# A nanobody at a glycine-flanked lysine

One lysine stands out at this site: it sits in a target loop built mostly of tiny residues, a charged side chain among glycines. The target is a Fic family protein from Bacteroidota, and the binder is a nanobody, which makes contact mainly through three loops, CDR1 to CDR3. Structures and binding outcomes alike are computational estimates, the latter drawn from predicted interface scores; nothing here has been measured.

Target: MEGKPVVAPINEVQEVRNALKAYELLDTLDPCKVDDLLKAHATMEVGLIDEIGCFRKGGAGVVSGKTVIHYAPDAERVPFLVNDLFEWLRTTDEHPLIASCVFHYEFEFIHPFADGNGRTGRLWQTLILSRWRSIFKNLPIENIVYKYQKEYYKAIAVSGGKAGCTPFVEFVLGVIAETLTTQETTRKTTQEIILEAIARNPSITRAELAEVVGISPDGVKYHLQKLTKSGRLKRVGSTRRGEWVIE

Starting nanobody: EVQLVESGGGLVRAGGSLRLSCAASLRKVRGTVKPIGWFRQDPGKEREFVAAIYLGDGYTSYPDSVKGRFTISKDNARNAVYLQMNNLKPEDTAVYYCAVSFFLGLEEEAFAYWGQGTQVTVSS

Folding the sequences together gives this model.
């Protein structure tokens, strides 16, 4: 019953706890209210940074690994850009699949927070989808979309940003079909691989797990959250270094 | 249907100026255009971002290579976008393309429609 001592950094434990709490808010958040976005960010980042539940005051670069992919808009533009994006979301006639993808793409470009943009953006994509179909609360569709990000942006550009274009609709439906098929088979295998890797190295990081499993870091985070919520896994810290405990 | 027609290119001495124009017909576009921008390309090289103006808030963006020398502006009455190019250098020699995007990002892949381009040649 009792877990082993944890050596994971305390911030990693706090991140997992925050994410679990933020995802419990899905039924109460309004995807079209900016104040609810700020609430979700505060929940996601409490105890991790000082600037929670508010837009960043400084500049930001969006990175992949150690490489800066682009520089985010000036901080003074952020309130306008976020409000404009939410007005679009409130008034769009796009299908929720397309709307969630467009929102996520634009949200990541705006990069409205000092930290936690990835976590908050993924939560919001899930929120938008879950209002169309509740099954999306538990599907890690972002793993597949992340993998094909450039082709996805090209498909949206060709369609003029509208769901009615056949090539883009077929692309999105293909991603959903692959996710449903992969989720049924890989969910069991992915969680087993994660648990085996943790058994070999209880101090394994999310980045190391992503490499071992062959999925995005966000996909690893999703599975760790599911395992933790189900009681099969626990992150325990005695200092800034903790480790995973399999139960 | 989308039509983008560039004009105003030509030959100019180093230190000179040119004004490019992009006439934009965006009738029955199924998305909302976010930026209108200019890119340039030398033969055998990759396209380079030059300038953009965002229709929502009028914000303008430039890379360091042209900042302070180039100015993008729009004229809603004429459905036109202009690129004023001052203090031109031989390195500015390229084909200049007008383009529109339905997304906030300025990477080339985000731009859905492109003009045919106009040649700018800056002599030493």

Numbering simply runs along each chain, not by an antibody scheme. The lysine is target Lys162. Nearby helices offer charge (Arg77, Asp84) and greasy surface (Leu81, Phe109, Ile110). At the start, binder Lys34 pairs with Asp84, binder Asp57 pairs with Arg77, and CDR3 covers much of the rest.

## Round 1: Phe103→Leu and Leu104→Ile

Both substitutions fall in CDR3. Phe103 rests on target Tyr105, Glu106 and Ile156. Leu104 lies against Leu81, Glu106, Phe109 and Ile110, while its backbone hydrogen-bonds to Glu106.

Binding with this pair is predicted to hold roughly level, so the starting design stays in place. Leu103 keeps only Tyr105, but Ile104 keeps every contact Leu104 had, perhaps because the two are similar in size and greasiness.

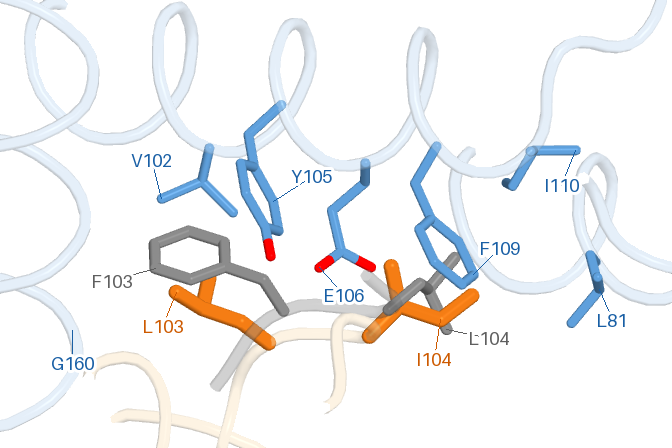
Phe103→Leu and Leu104→Ile beside target Leu81, Tyr105, Glu106, Phe109 and Ile110, with the old side chains gray, the new ones orange and the target's residues blue. Throughout, dashed lines are the polar contacts of just the one model drawn; some don't hold up in repeat predictions, and the text doesn't count them.

## Round 2: Tyr54→Val and Gly105→Leu

Tyr54, in CDR2, grazes target Arg77 and Phe109. Gly105, in CDR3, just meets Tyr105 and Phe109.

Set against the best design so far, this pair is predicted to underperform it by a wide margin, and it is dropped. The model cannot place either new side chain reliably, so the contacts offer no explanation.

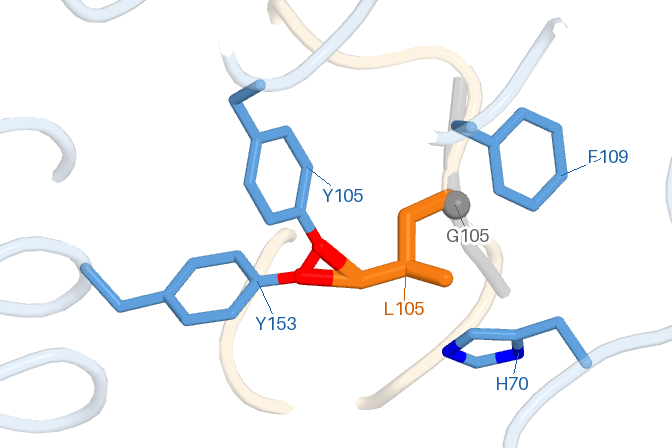
Gly105→Leu beside target His70, Tyr105, Phe109 and Tyr153.

## Round 3: Glu107→Ala and Ala110→Asp

Both sit in CDR3, and both old residues make only slight contact with target Tyr105.

When the two are modeled together, the complex with the target is predicted to be stabilized, and the pair is carried forward. Asp110 now hydrogen-bonds to Tyr105 and lies against it, something alanine's small, nonpolar side chain could not do. Ala107 has no lasting contact, and binder Phe102 loses its place on Gly160. The two changes are not separated, so neither earns the credit alone.

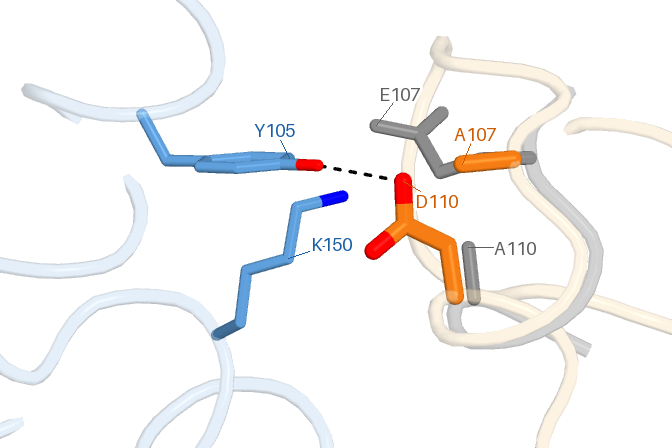
Ala110→Asp and Glu107→Ala beside target Tyr105 and Lys150.

## Round 4: Tyr59→Glu and Glu109→Tyr

Tyr59, in CDR2, lies on target Arg77. Glu109, in CDR3, has no lasting contact.

What this pair produces, where the target is concerned, is weaker predicted binding, and it is set aside. Glu59 still lies on Arg77, and Tyr109 brushes Tyr105 and Ala157. Opposite charges at Arg77 look promising on paper, and the contacts don't explain the loss.

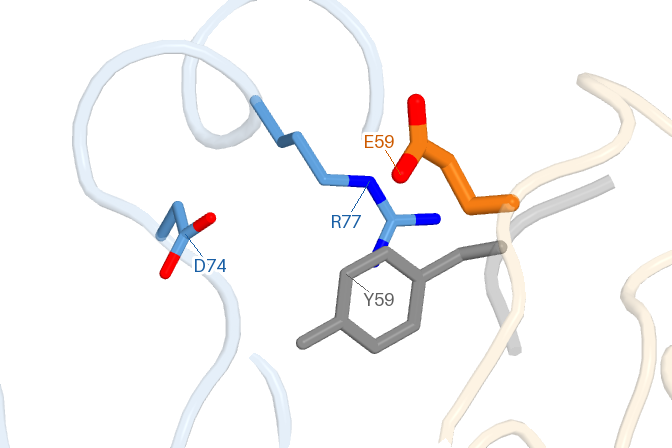
Tyr59→Glu beside target Asp74 and Arg77.

## Round 5: Phe103→Gln and Leu104→Tyr

In the best design so far, Phe103 touches target Val102, Tyr105, Glu106 and Ile156. Leu104 still covers Leu81, Glu106, Phe109 and Ile110.

The double variant is set against that design, and its predicted binding to the target is found to be far inferior; it goes no further. Neither new side chain has a trustworthy placement. Polar glutamine may be a poor stand-in for phenylalanine here, but the pairing leaves that open.

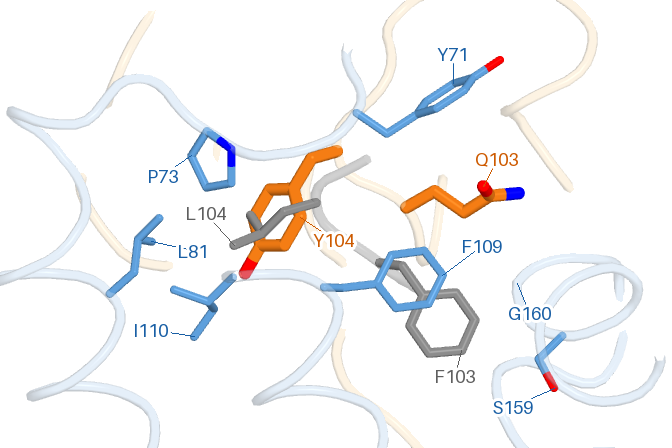
Leu104→Tyr and Phe103→Gln beside target Leu81, Phe109, Ile110 and Gly160.

## Round 6: Leu104→Ile and Glu109→Gly

Leu104 keeps its greasy contacts and its backbone bond to target Glu106. Glu109 still lacks a lasting contact.

Now, when it comes to this pair, predicted binding to the target gets far better, and both substitutions are kept. The whole pose shifts. Ile104 holds the same contacts as leucine, Gly109 forms a backbone-to-backbone hydrogen bond with Gly161, binder Arg47's backbone bonds to Lys162, and Tyr54 settles on Phe80 and Leu81. Glycine, with no side chain, may let the two backbones come close, though the pair's effects remain entangled.

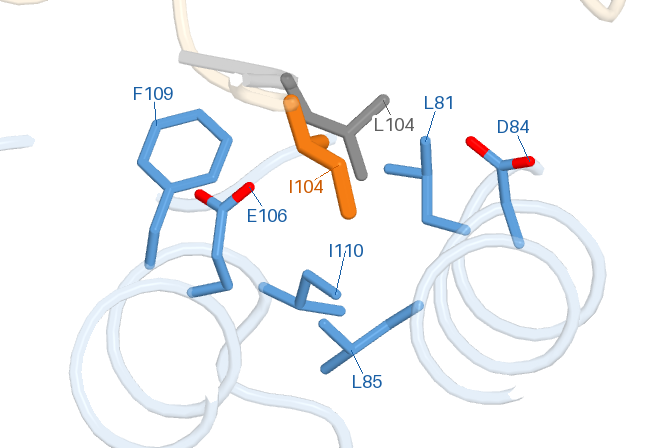
Leu104→Ile beside target Leu81, Asp84, Glu106, Phe109 and Ile110, with the old binder laid onto the new pose.

## Round 7: Ile104→Leu and Asp110→Asn

Ile104 sits on target Leu81, Glu106, Phe109 and Ile110. Asp110 now hydrogen-bonds to Tyr105 and to the backbone of Cys165, and also touches Gly164.

Binding with this pair is predicted to worsen greatly, so the best design so far stands. Leu104 leaves Phe109 and Ile110 for Asp84 and Leu85, and the newer contacts of Arg47 and Tyr54 vanish. Asn110 keeps all of aspartate's contacts but not its negative charge, which may matter; the pairing prevents a firm answer.

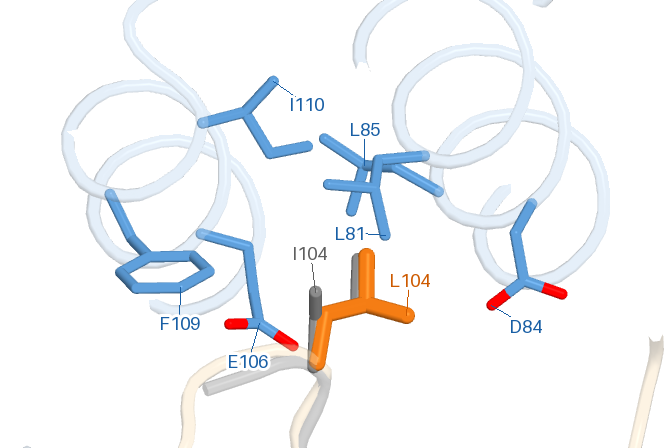
Ile104→Leu beside target Leu81, Asp84, Leu85, Phe109 and Ile110.

## Round 8: Phe103→Trp and Asp110→Tyr

Phe103 now contacts target Val102, Tyr105, Glu106 and Cys165. Asp110 holds its bonds to Tyr105 and the Cys165 backbone.

Against the best design so far, this pair is predicted to underperform it badly, and it is not kept. Neither new residue can be placed with confidence. Both are bulkier than what they replace, so crowding is a possible cause.

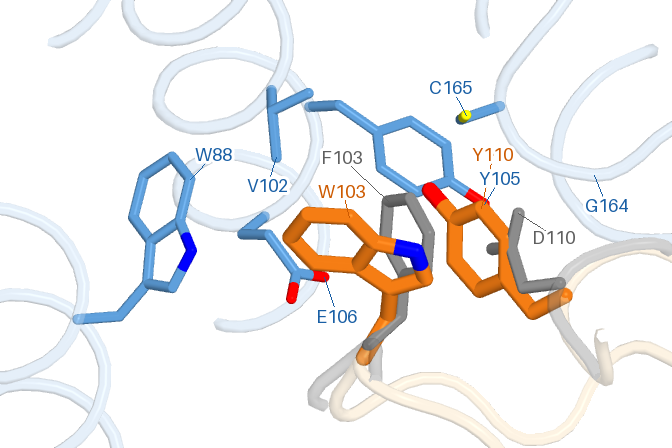
Phe103→Trp and Asp110→Tyr beside target Val102, Tyr105, Glu106 and Cys165, with the variant laid onto the earlier design's pose.

## Round 9: Gly105→Arg

This is a single substitution in CDR3, where Gly105 only skims target Glu106 and Phe109.

When Gly105→Arg is modeled, the complex with the target is predicted to be stabilized, and arginine is carried forward. Its side chain hydrogen-bonds to the backbone of target Tyr105 and lies along Tyr105 and Phe109, while its own backbone bonds to Glu106. A long, polar side chain probably supplies reach that glycine lacks.

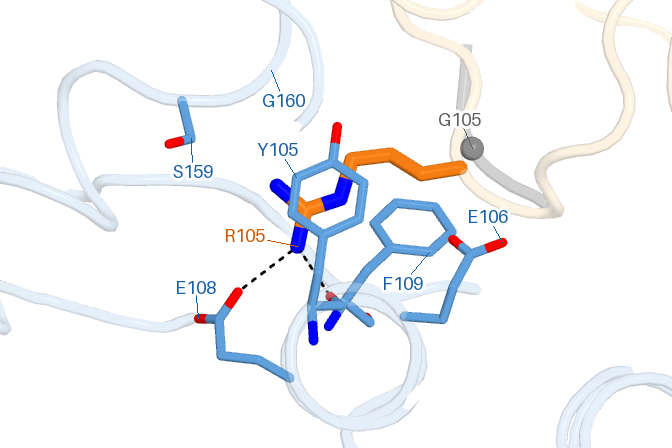
Gly105→Arg beside target Tyr105, Glu106 and Phe109.

## Round 10: Tyr59→Arg and Phe103→Leu

Tyr59 lies on target Arg77. Phe103 covers Val102, Tyr105, Glu106 and Cys165.

What this pair produces, where the target is concerned, is much weaker predicted binding, and it is rejected. Arg59 pairs with Glu76 but sits near like-charged Arg77, a plausible source of strain. Leu103 keeps only Glu106 and Cys165, and Tyr54 trades Phe80, Leu81 and Asp84 for Arg77.

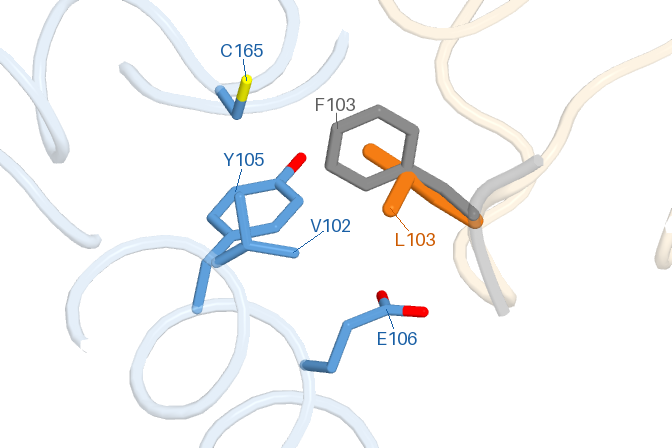
Phe103→Leu beside target Val102, Tyr105, Glu106 and Cys165.

## Round 11: Arg105→Trp and Glu108→Val

Arg105 holds target Tyr105 and Phe109. Glu108, also in CDR3, forms a salt bridge with Lys162 and a backbone-to-backbone bond with Gly161.

The variant is set against the best design so far, and its predicted binding is found to be far inferior; neither change is adopted. Trp105 moves onto His70, Phe109 and Gly160. Val108 still touches Lys162 but, being uncharged, cannot form the salt bridge, a likely part of the loss.

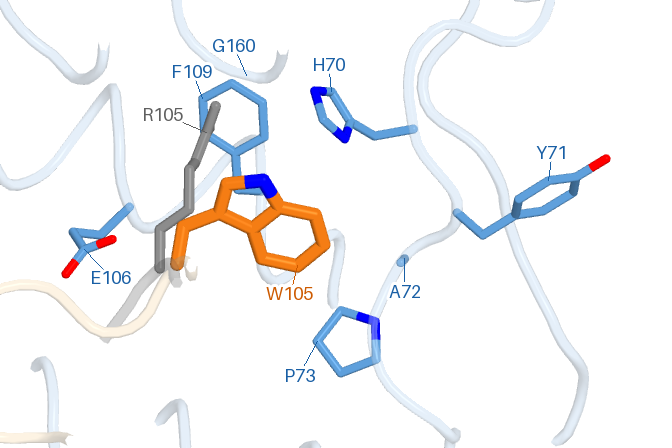
Arg105→Trp beside target His70, Glu106, Phe109 and Gly160.

## Round 12: Ile104→Tyr

Only one residue changes. Ile104 sits against target Asp84, Leu85, Glu106, Phe109 and Ile110.

Now, when it comes to Ile104→Tyr, predicted binding to the target gets far worse, and isoleucine stays. Tyr104 actually gains hydrogen bonds, to Asp84 and the backbone of Leu85. Yet Lys34 no longer lies against Asp84, Arg47 loses Lys162, and Tyr54 leaves Phe80. Tyrosine's extra bulk may push these neighbors away.

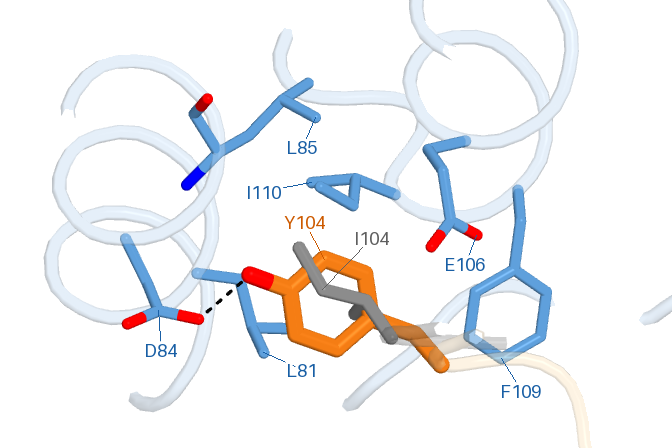
Ile104→Tyr beside target Leu81, Asp84, Leu85, Phe109 and Ile110.

## Round 13: Tyr54→Gln

Another lone substitution, this time in CDR2: Tyr54 lies on target Phe80 and Leu81 and hydrogen-bonds to Asp84.

Binding with Tyr54→Gln is predicted to worsen, and tyrosine is retained. Gln54 merely brushes Arg77. Without an aromatic ring, it probably suits the greasy Phe80 and Leu81 less well.

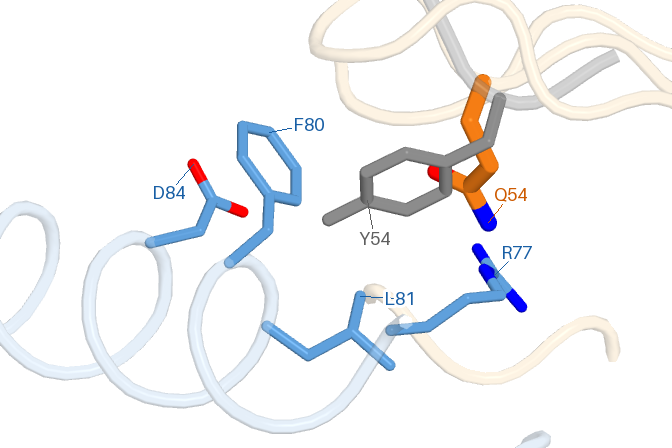
Tyr54→Gln beside target Arg77, Phe80, Leu81 and Asp84.

## Round 14: Tyr59→Trp and Asp110→Ile

Tyr59 lies on target Arg77. Asp110 bonds to Tyr105 and to the Cys165 backbone.

Against the best design so far, this pair is predicted to underperform it by a large margin, and it is discarded. Neither new side chain is placed reliably. Isoleucine cannot make aspartate's side-chain hydrogen bonds, which may contribute.

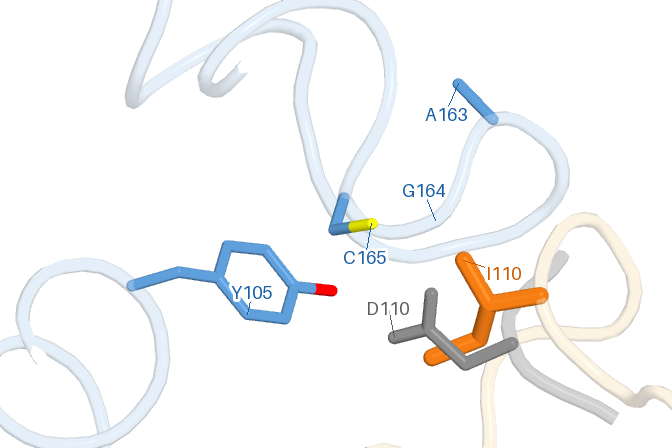
Asp110→Ile beside target Tyr105, Gly164 and Cys165, with the variant laid onto the earlier design's pose.

## The design that stands

The overall best is the Round 9 design, which carries Ile104, Arg105, Ala107, Gly109 and Asp110. It is predicted to bind far better than the starting nanobody, through a confidently modeled interface.

Final nanobody: EVQLVESGGGLVRAGGSLRLSCAASLRKVRGTVKPIGWFRQDPGKEREFVAAIYLGDGYTSYPDSVKGRFTISKDNARNAVYLQMNNLKPEDTAVYYCAVSFFIRLAEGDFAYWGQGTQVTVSS

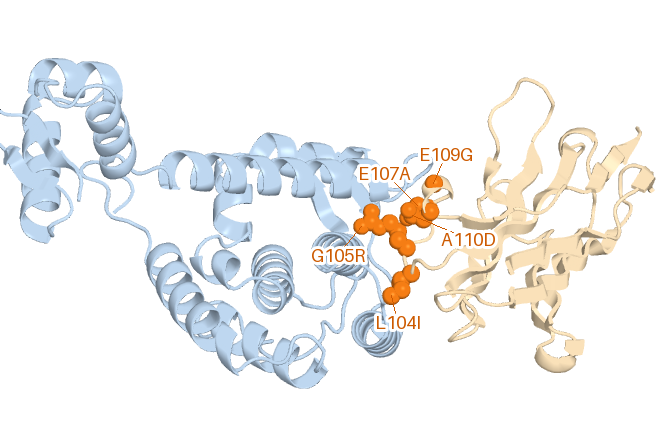
The whole final complex, with the target pale blue, the binder pale orange and the side chains that differ from the start shown as orange spheres.

## What this target wants from a binder

The predictions favor a CDR3 that carries most of the interface. Position 104 wants a compact, greasy side chain against target Phe109 and Ile110: isoleucine serves well, leucine is less settled, and tyrosine is costly even alone. Position 105 rewards arginine's reach. At 110, aspartate is favored; asparagine, tyrosine and isoleucine all appear in losing pairs, so its exact worth is uncertain.

Near Lys162, a negative residue at 108 and glycine at 109 fit the modeled contacts, though neither was tested alone. Phenylalanine at 103 is the safe choice, since leucine there holds level in one pair and loses in another.

In CDR2, keep Tyr54 for Phe80, Leu81 and Asp84. Keep Tyr59 on Arg77 as well, since glutamate, arginine and tryptophan all came in losing pairs. Above all, avoid judging a substitution by its own new contacts: Tyr104 gains hydrogen bonds while its neighbors lose their hold.